# Replacements in a minibinder against LolB

The target was the lipoprotein insertase outer membrane protein LolB from Simiduia.

Target sequence: MTRISNLLCSWRQLALVLAGALLLQACAGKHIPVPADALLDQREQQLMRLEHWSFKGKLGVKAPGESASIYITWDQQKQDYVISLQGPLGQGSAKVLGSNSGATLEQDGEHYQSDDVETLVFQQFGWQLPVHQLKYWLRALPSPASADRRQLMRDEQGLLLSQQQAGWRMEYSQYHWVGEQALPGKIKAESSSLGVRLILVINQWQLGAKTLGANQ

Starting binder sequence: SEEERRELDRLMRRLHREFMSPLYPYYKSGGPPSDEEKEELKEEYREYRRKLDELEERARRSGNSAALSFFYRLRRRFVSYLFNQFLSNQ

Modelled complex:
Amino acid sequence: MTRISNLLCSWRQLALVLAGALLLQACAGKHIPVPADALLDQREQQLMRLEHWSFKGKLGVKAPGESASIYITWDQQKQDYVISLQGPLGQGSAKVLGSNSGATLEQDGEHYQSDDVETLVFQQFGWQLPVHQLKYWLRALPSPASADRRQLMRDEQGLLLSQQQAGWRMEYSQYHWVGEQALPGKIKAESSSLGVRLILVINQWQLGAKTLGANQ
Amino acid sequence: SEEERRELDRLMRRLHREFMSPLYPYYKSGGPPSDEEKEELKEEYREYRRKLDELEERARRSGNSAALSFFYRLRRRFVSYLFNQFLSNQ
């Protein structure tokens, strides 16, 4: 006997399958790409979407015959950012204020401006730093601007231990929890072209709209 | 004095920018300079280093070694690597 309820159950199951297919097509139609090797887990995807974050830390530079440290803060608010650098014992300071439209560097009462923060850094410091990629690497994320994902290594919990992109190799350690996120407390970075090793120790992360300097 | 330190820092940053200007096209394009261009850049680098050494000595002698900051030392190192990158025969 073909009861109406049996037909309705079959039709509802077919409708659920069709609705599910439509939802999958809609998600694919949004073109929210998973990186080429699909290595981002759900925690990392949430971290990638975070629009407001900041940290404070100490950057050590090791090179032949040189050892120095600098205090660094990074405050990210959507597309805008402020990076503050201060040498030990008041040995200079610099501040980079950036946006989608360009960047300004402030140093010792002087102001320099460019449409491109990386050009600004090169012209003022001689540094070949991929600033737009650093906002990802510092959070232990691969940068979407680089296709090379083959150097990602993770621990058993899925936390990034190392990666290599754009001629930089990063090693991550001393993770601690900030809310529901695990973020690195120590980053070792090397540039093969520069022959420089950097060690960043991060004392404080803030996630969300609050900046490190806002609470006093 | 703090005025002397800032002036020395300003002079060293200016010298740096003057040397970096001839290198910018090769950084932007990624193409190597010609053999003649390499020799000109090598001579400019020697003059940059000579002037920089003079400013460093002036900073030490005048008691303004604070002008030889972390940023100064990092600039010097990066300039050295950029010079080798663009003028290497490798």
């Amino acid at each position: 006997m073909t009861r109406i309820s049996n037909l309705l159950c079959s039709w509802r199951q077919l409708a659920l399958v069709l609705a599910g297919a439509l939802l999958l097509q809609a998600c694919a139609g949004k073109h929210i790409p998973v990186p080429a090797d699909a290595l981002l887990d759900q925690r990392e995807q949430q971290l990638m979407r975070l629009e407001h974050w900041s940290f404070k830390g100490k950057l050590g530079v090791k090179a032949p015959g040189e050892s120095a440290s600098i205090y660094i803060t990074w405050d990210q608010q959507k597309q805008d950012y402020v990076i503050s650098l201060q040498g030990p014992l008041g040995q200079g300071s610099a501040k980079v204020l950036g946006s989608n439209s360009g960047a300004t560097l402030e140093q010792d009462g002087e102001h320099y401006q460019s449409d491109d923060v990386e050009t600004l850094v090169f012209q003022q410091f001689g540094w070949q730093l991929p600033v737009h990629q650093l906002k990802y690497w510092l959070r232990a994320l691969p940068s979407p601007a680089s296709a090379d994902r083959r150097q990602l290594m993770r621990d058993e919990q899925g936390l990034l231990l190392s990666q290599q992109q754009a001629g930089w190799r990063m090693e991550y350690s001393q993770y601690h929890w900030v809310g529901e996120q695990a973020l690195p407390g120590k980053i070792k970075a090397e540039s093969s072209s520069l022959g420089v090793r950097l060690i960043l120790v991060i004392n404080q992360w803030q996630l969300g709209a609050k900046t490190l300097g806002a609470n006093q | 004095s703090e005025e002397e330190r800032r002036e020395l820092d300003r002079l060293m940053r200016r010298l740096h920018r003057e040397f970096m200007s001839p290198l910018y096209p090769y950084y932007k394009s990624g193409g190597p300079p010609s053999d003649e261009e390499k020799e000109e850049l090598k001579e400019e680098y020697r003059e940059y280093r000579r002037k920089l050494d003079e400013l460093e000595e002036r900073a030490r002698r005048s008691g303004n070694s604070a002008a030889l900051s972390f940023f100064y030392r990092l600039r010097r190192r990066f300039v050295s690597y950029l010079f080798n990158q663009f003028l290497s025969n490798q």

All structures and outcomes here were computed predictions, and none came from an assay.

## Trial 1: M20→N and L82→N

In the prediction, M20→N with L82→N appeared highly detrimental to binding relative to the starting design. Binder M20 in helix 1 and L82 in helix 3 had both rested against target F122, with L82 also reaching target G126 and Q128. The variant could not be placed reliably. Putting short, polar asparagines beside an aromatic ring probably removed useful hydrophobic packing. Neither replacement was kept.

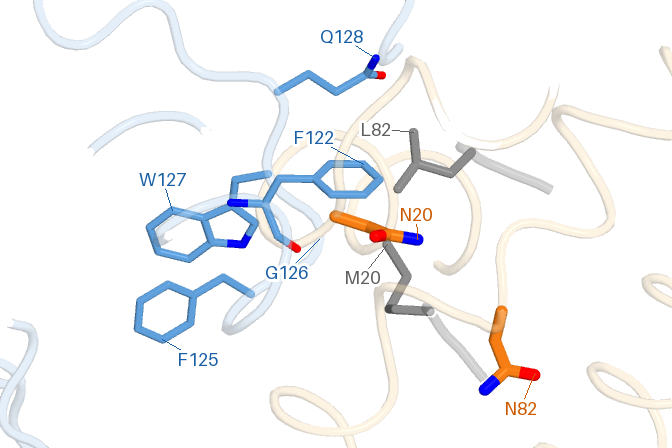
L82→N and M20→N overlaid on the earlier pose near target F122, G126 and Q128, with old side chains gray, new ones orange and target residues blue. Here and below, any dashes link polar atoms that lie close in one sampled model; the text goes by what most predictions agree on, which may be fewer bonds.

## Trial 2: R13→W and Y27→L

With R13→W and Y27→L in place, the target was predicted to be engaged worse than by the starting design. In binder helix 1, R13 had formed salt bridges with target D108 and E110, while Y27 had lain against target F122 and Q128. No dependable pose emerged, so either the lost charge or the lost tyrosine ring could have been responsible. The pair was dropped.

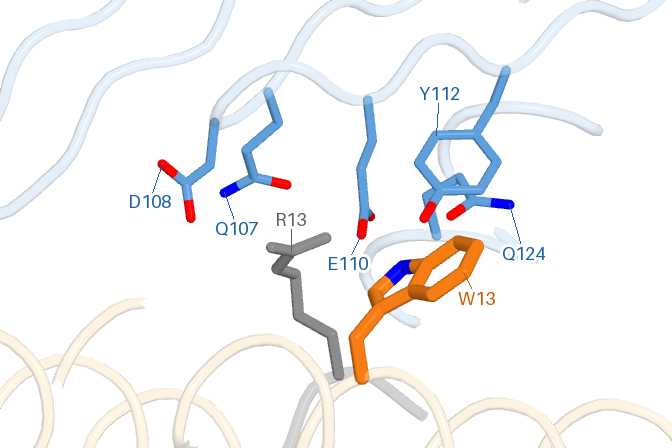
R13→W overlaid on the earlier pose beside target Q107, D108 and E110.

## Trial 3: F70→P and Y81→F

The takeaway for F70→P with Y81→F: predicted binding improved. At the start of binder helix 3, F70 had covered target V61, A68 and I70. Proline met target P88 instead, and binder L74 took over the vacated hydrophobic patch. Farther along, F81 kept the tyrosine's contact with target L194 and added G195. The helix may have seated better, though neither replacement could be credited alone. Both were carried forward.

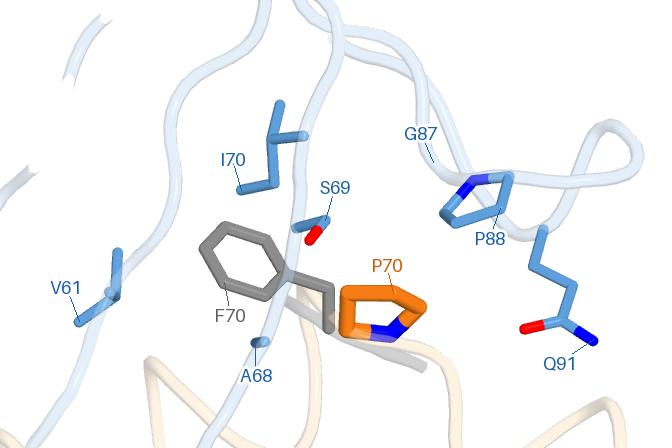
F70→P among target V61, A68, I70 and P88.

## Trial 4: H16→T and P33→L

H16→T with P33→L appeared beneficial to modelled binding. In binder helix 1, H16 had touched target F125 and hydrogen-bonded to the Q124 backbone, whereas threonine only grazed target Q123 and Q124. Binder loop position 33 made no lasting contact in either form. Binder R6 and M20 gained contacts with target D108 and Q123, respectively, while binder R77 left target A63. These exchanges did not clearly explain the gain. Both replacements were kept.

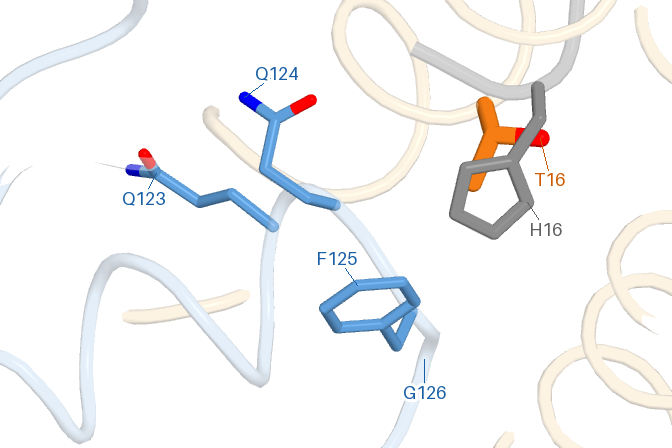
H16→T beside target Q123, Q124 and F125.

## Trial 5: R13→W and L68→D

With R13→W and L68→D, the target was predicted to be engaged better than by the best design so far. Binder W13 gave up the salt bridge to target E110 but kept target Q107 and reached Q124 and F125. In a binder loop, D68 just brushed target Q91. The broad indole ring plausibly suited this surface, suggesting that trial 2 had suffered from Y27→L or its different background. Both replacements were carried forward.

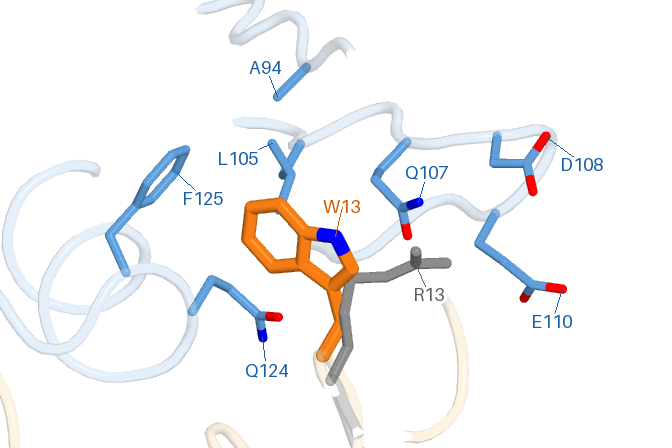
R13→W with target Q107, E110, Q124 and F125.

## Trial 6: R75→A and N84→E

For R75→A with N84→E, the takeaway was that computed binding deteriorated. Both sat in binder helix 3, where A75 still touched target F125 and position 84 remained without a stable contact. Elsewhere, binder D9 lost its hydrogen bond to target Q107, and binder R10 its salt bridge to target D108. New hydrogen bonds from binder R17 and Y24 apparently did not compensate. The pair was discarded.

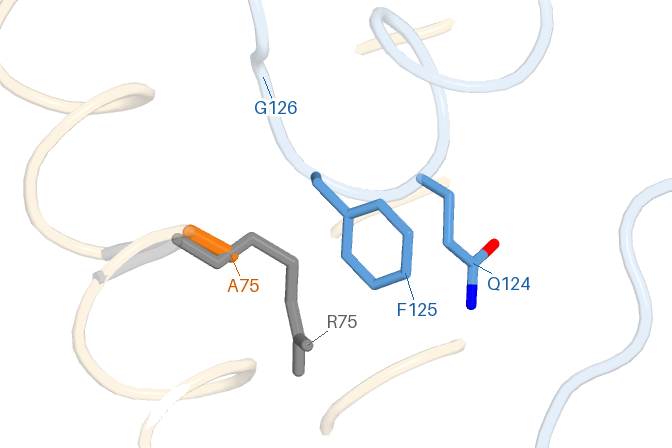
R75→A next to target Q124, F125 and G126.

## Trial 7: R75→A and L82→N

R75→A with L82→N appeared inconsequential for predicted binding. Binder A75 again touched target F125, while N82 traded packing against target F122 for a hydrogen bond to the target G126 backbone. The same binder D9 and R10 interactions vanished as in trial 6, so their loss alone could not explain that decline, and suspicion shifted toward N84→E. The best design so far stayed unchanged.

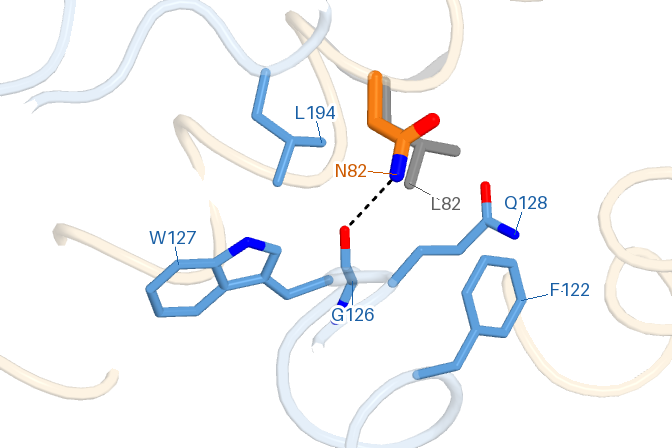
L82→N near target F122, G126 and W127.

## Trial 8: L74→F and R75→A

With L74→F and R75→A in place, modelled engagement was far worse than for the best design so far. Binder L74 had nestled against target V61 and A68, and phenylalanine additionally reached target I70 and W127. Binder A75 lost touch with target F125. Since R75→A had been tolerated in trial 7, the bulkier ring was the likelier problem, perhaps displacing helix 3. Neither was kept.

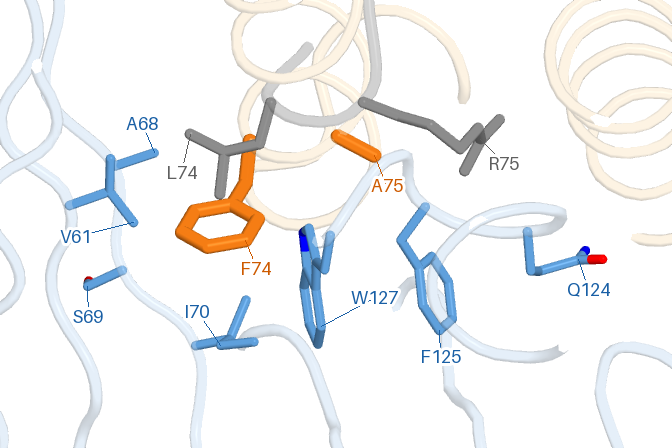
L74→F and R75→A with target V61, A68, I70, F125 and W127.

## Trial 9: L74→F and L82→N

The takeaway for L74→F with L82→N: predicted binding deteriorated sharply. Binder F74 again spread onto target I70 and W127, and binder N82 again bonded to the target G126 backbone. Phenylalanine had now fared badly alongside each member of a tolerated pair, suggesting that this site preferred leucine's size and shape despite the ring's extra contacts. The variant was set aside.

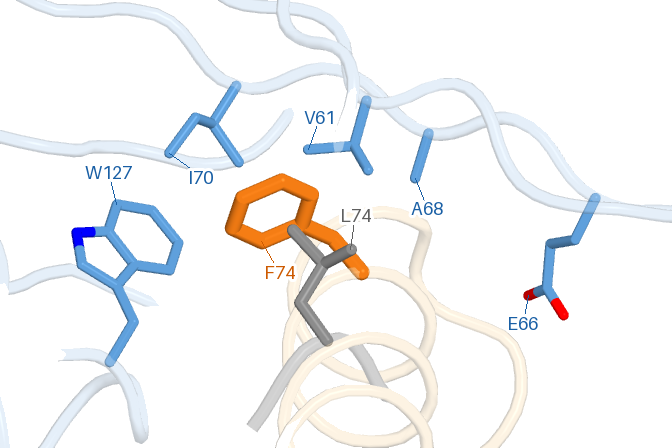
L74→F among target V61, A68, I70 and W127.

## Trial 10: S21→T and L82→N

S21→T with L82→N appeared strongly detrimental to computed binding. In binder helix 1, S21 had sat against target Q123, but threonine only skimmed target F122 and Q123. Binder N82 made the same backbone bond as in trial 7, pointing toward S21→T as the cause. A beta-branched side chain may have fitted poorly at this helical position. Both were dropped.

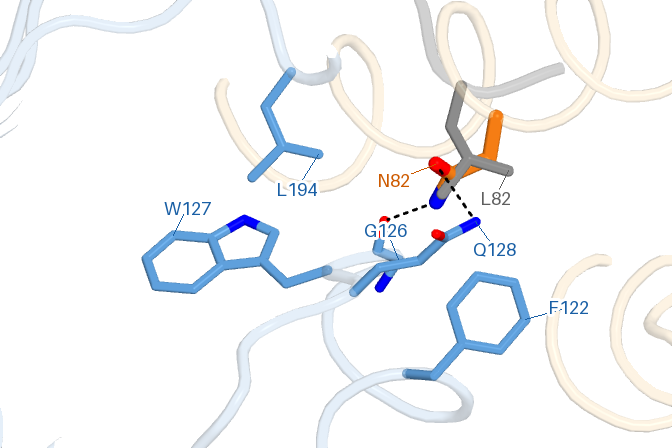
L82→N beside target F122, G126 and Q128.

## Trial 11: R10→V and L74→Q

With R10→V and L74→Q, the target was predicted to be engaged far worse than by the best design so far. Valine removed the charge that binder R10 had paired with target D108, and glutamine put a polar amide where binder L74 had met target V61 and A68. Either could have hurt, and no reliable pose was available to distinguish them. Neither was retained.

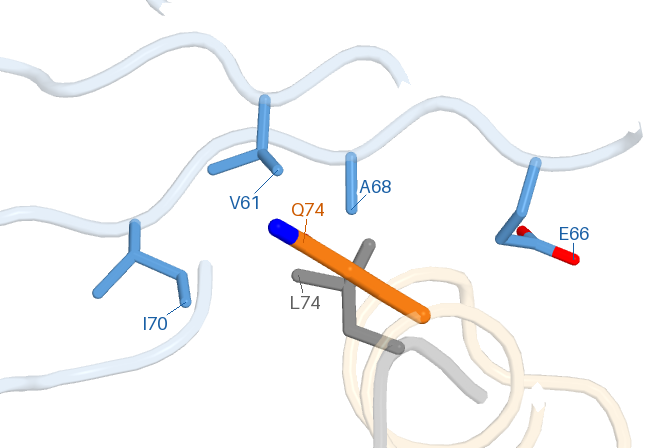
L74→Q overlaid on the earlier pose near target V61, A68 and I70.

## Trial 12: Y27→L and F86→V

For Y27→L with F86→V, the takeaway was a steep fall in predicted binding. Binder L27 still touched target F122 but lacked the tyrosine's packing and hydrogen bond with target Q128. Position 86 in binder helix 3 had no persistent target contact before or after. Together with trial 2, this suggested that Y27 mattered, although F86→V could have disturbed the binder's fold. The pair was rejected.

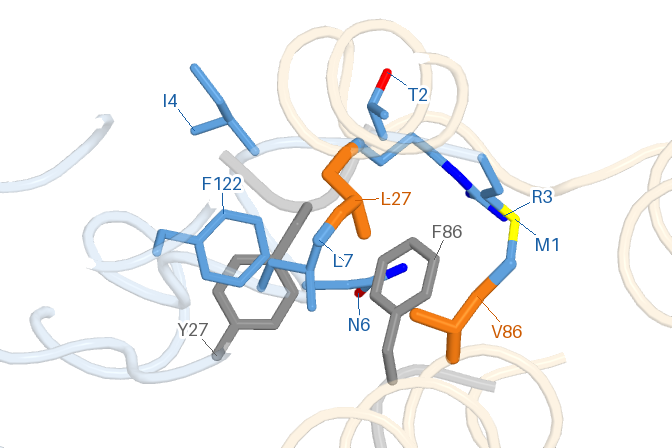
Y27→L and F86→V with target F122 and N-terminal target residues including M1, I4 and L7.

## Trial 13: Y27→H and F71→R

Y27→H with F71→R appeared severely detrimental to modelled binding. In binder helix 3, F71 had lain across target strand residues I70, L85, Q86, G92 and S93. Arginine brought charge to that partly hydrophobic surface, while histidine shortened the binder's reach toward target Q128. Both explanations remained tentative because the variant's placement was uncertain. Neither replacement was kept.

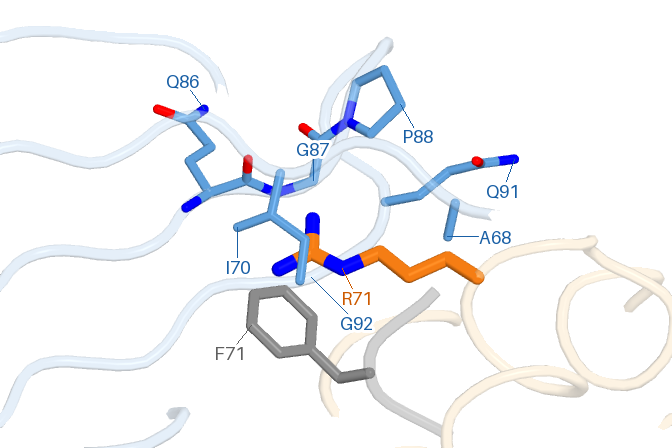
F71→R overlaid on the earlier pose by target I70, Q86 and G92.

## Trial 14: T16→H and R17→K

With T16→H and R17→K in place, predicted engagement was much worse than for the best design so far. In binder helix 1, the restored histidine found no stable contact, and K17 kept target Y112 but lost Q124. Arginine's flat guanidinium group may have spanned those residues better than lysine could, or histidine may have suited the neighbouring binder W13 poorly. Both were discarded.

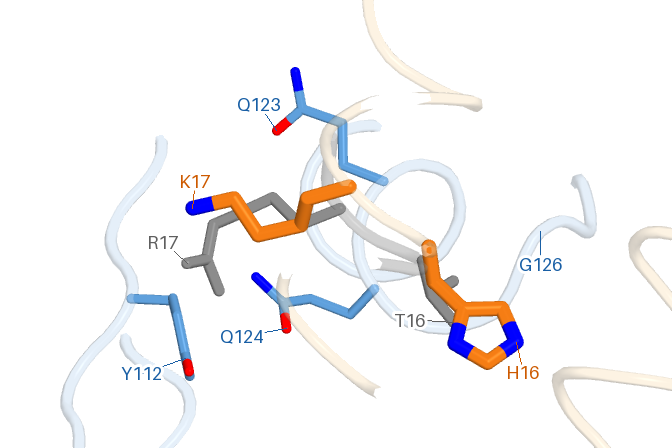
R17→K and T16→H near target Y112, Q123 and Q124.

## Trial 15: M20→F and S21→T

The takeaway for M20→F with S21→T: computed binding deteriorated greatly. Binder F20 retained target F122 and G126 but lost Q123, and binder T21 had no lasting contact. The result strengthened the suspicion of S21→T from trial 10, leaving the cost of exchanging flexible methionine for a rigid ring unresolved. The pair was dropped.

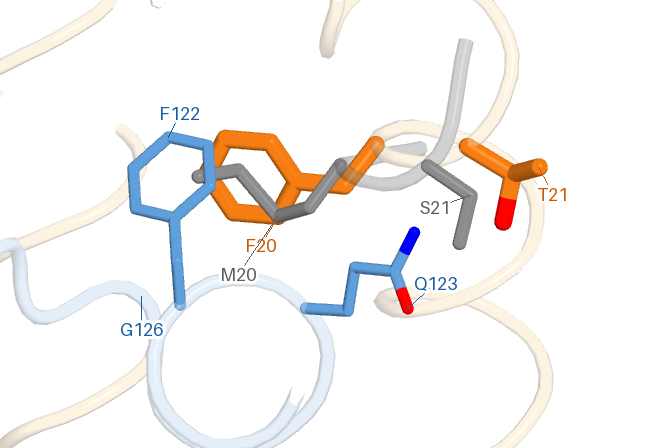
M20→F and S21→T beside target F122, Q123 and G126.

## Trial 16: P70→E and R75→K

P70→E with R75→K appeared highly detrimental to predicted binding. Binder P70 had touched target Q91, and binder R75 had leaned on target F125. The variant gave no trustworthy pose. Because position 75 had tolerated alanine in trial 7, losing proline's rigidity or adding negative charge at the start of helix 3 seemed the likelier cause. Neither was carried forward.

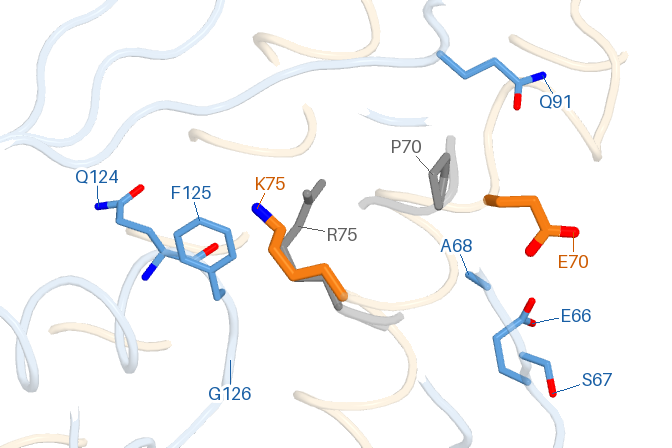
P70→E and R75→K overlaid on the earlier pose with target E66, Q91 and F125.

## Trial 17: M20→V and L82→Y

With M20→V and L82→Y, the target was predicted to be engaged far worse than by the best design so far. Binder V20 kept target F122 and Q123 but no longer reached G126. Binder Y82 left target F122 for W127 and L194, hydrogen-bonding to the latter's backbone. Shortening one side chain and enlarging the other probably loosened the fit around target F122. Both were rejected.

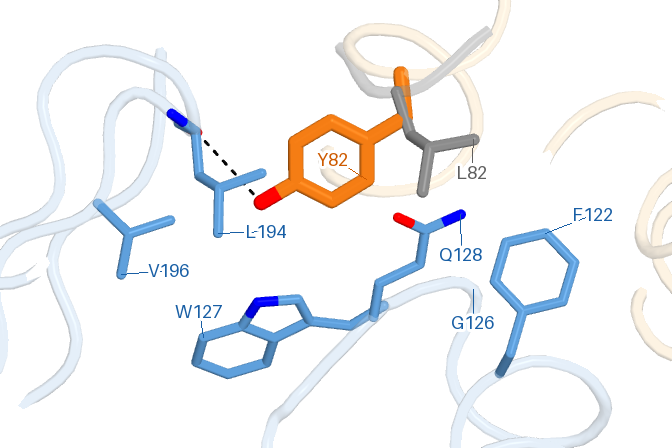
L82→Y among target F122, W127 and L194.

## Trial 18: L23→Y and D68→F

For L23→Y with D68→F, the takeaway was that modelled binding deteriorated. In binder helix 1, Y23 touched target F122 as leucine had, while binder F68 lost the light contact with target Q91. Binder L82 also came away from target F122. The larger tyrosine may have crowded that cluster, or the loop may have preferred a polar residue. Neither was kept.

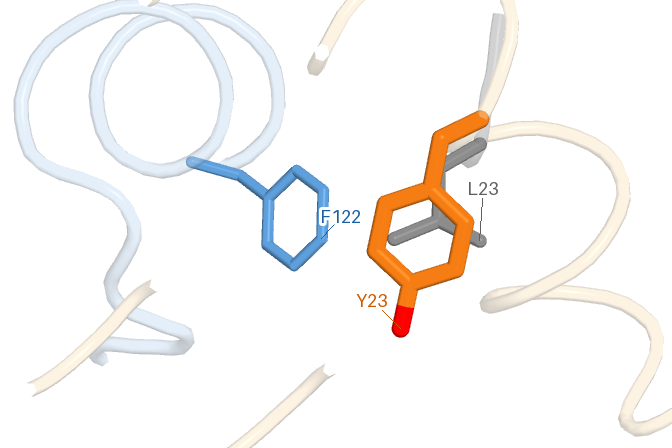
L23→Y beside target F122.

## The best design and what the target favored

The best design overall came from trial 5 and carried R13→W, H16→T, P33→L, L68→D, F70→P and Y81→F. It was predicted to bind far better than the starting design, with a confidently modelled interface.

Final binder sequence: SEEERRELDRLMWRLTREFMSPLYPYYKSGGPLSDEEKEELKEEYREYRRKLDELEERARRSGNSAADSPFYRLRRRFVSFLFNQFLSNQ

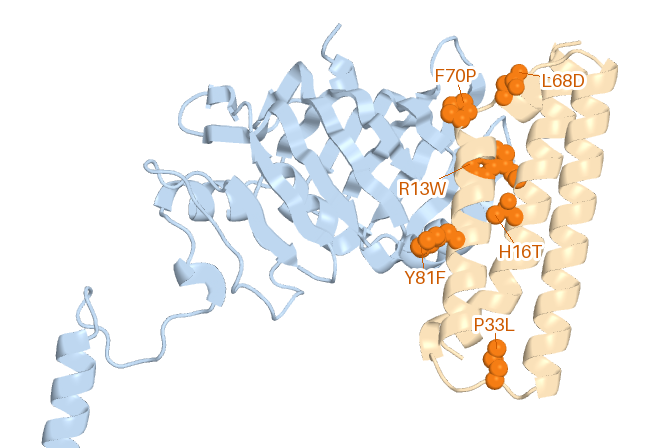
The final complex, with the target pale blue, the binder pale orange and side chains differing from the start shown as orange spheres.

The predictions favored a close hydrophobic fit around target F122, supplied by binder M20, L23, Y24, Y27 and L82, with the tyrosines also hydrogen-bonding to target T119 and Q128. Along binder helix 1, they favored a broad aromatic at 13 against target Q107, Q124 and F125, threonine at 16, arginine at 17 against target Y112, and a small serine at 21. Binder R10 supplied a positive charge opposite target D108.

In binder helix 3, the favored arrangement had proline at 70, phenylalanine at 71 on the target's strands, leucine at 74 against target V61 and A68, and phenylalanine at 81 beside target L194. Binder R73 paired with target E66 and binder F78 met target W127, though neither was varied.

Because replacements came in pairs, these individual preferences remained inferences. The predictions argued most consistently against L74→F, S21→T and Y27→L, and more tentatively against polar or charged side chains at binder positions 20, 70, 71 and 74. At this target they favored side chains of the fitting size and shape over ones that merely added contacts.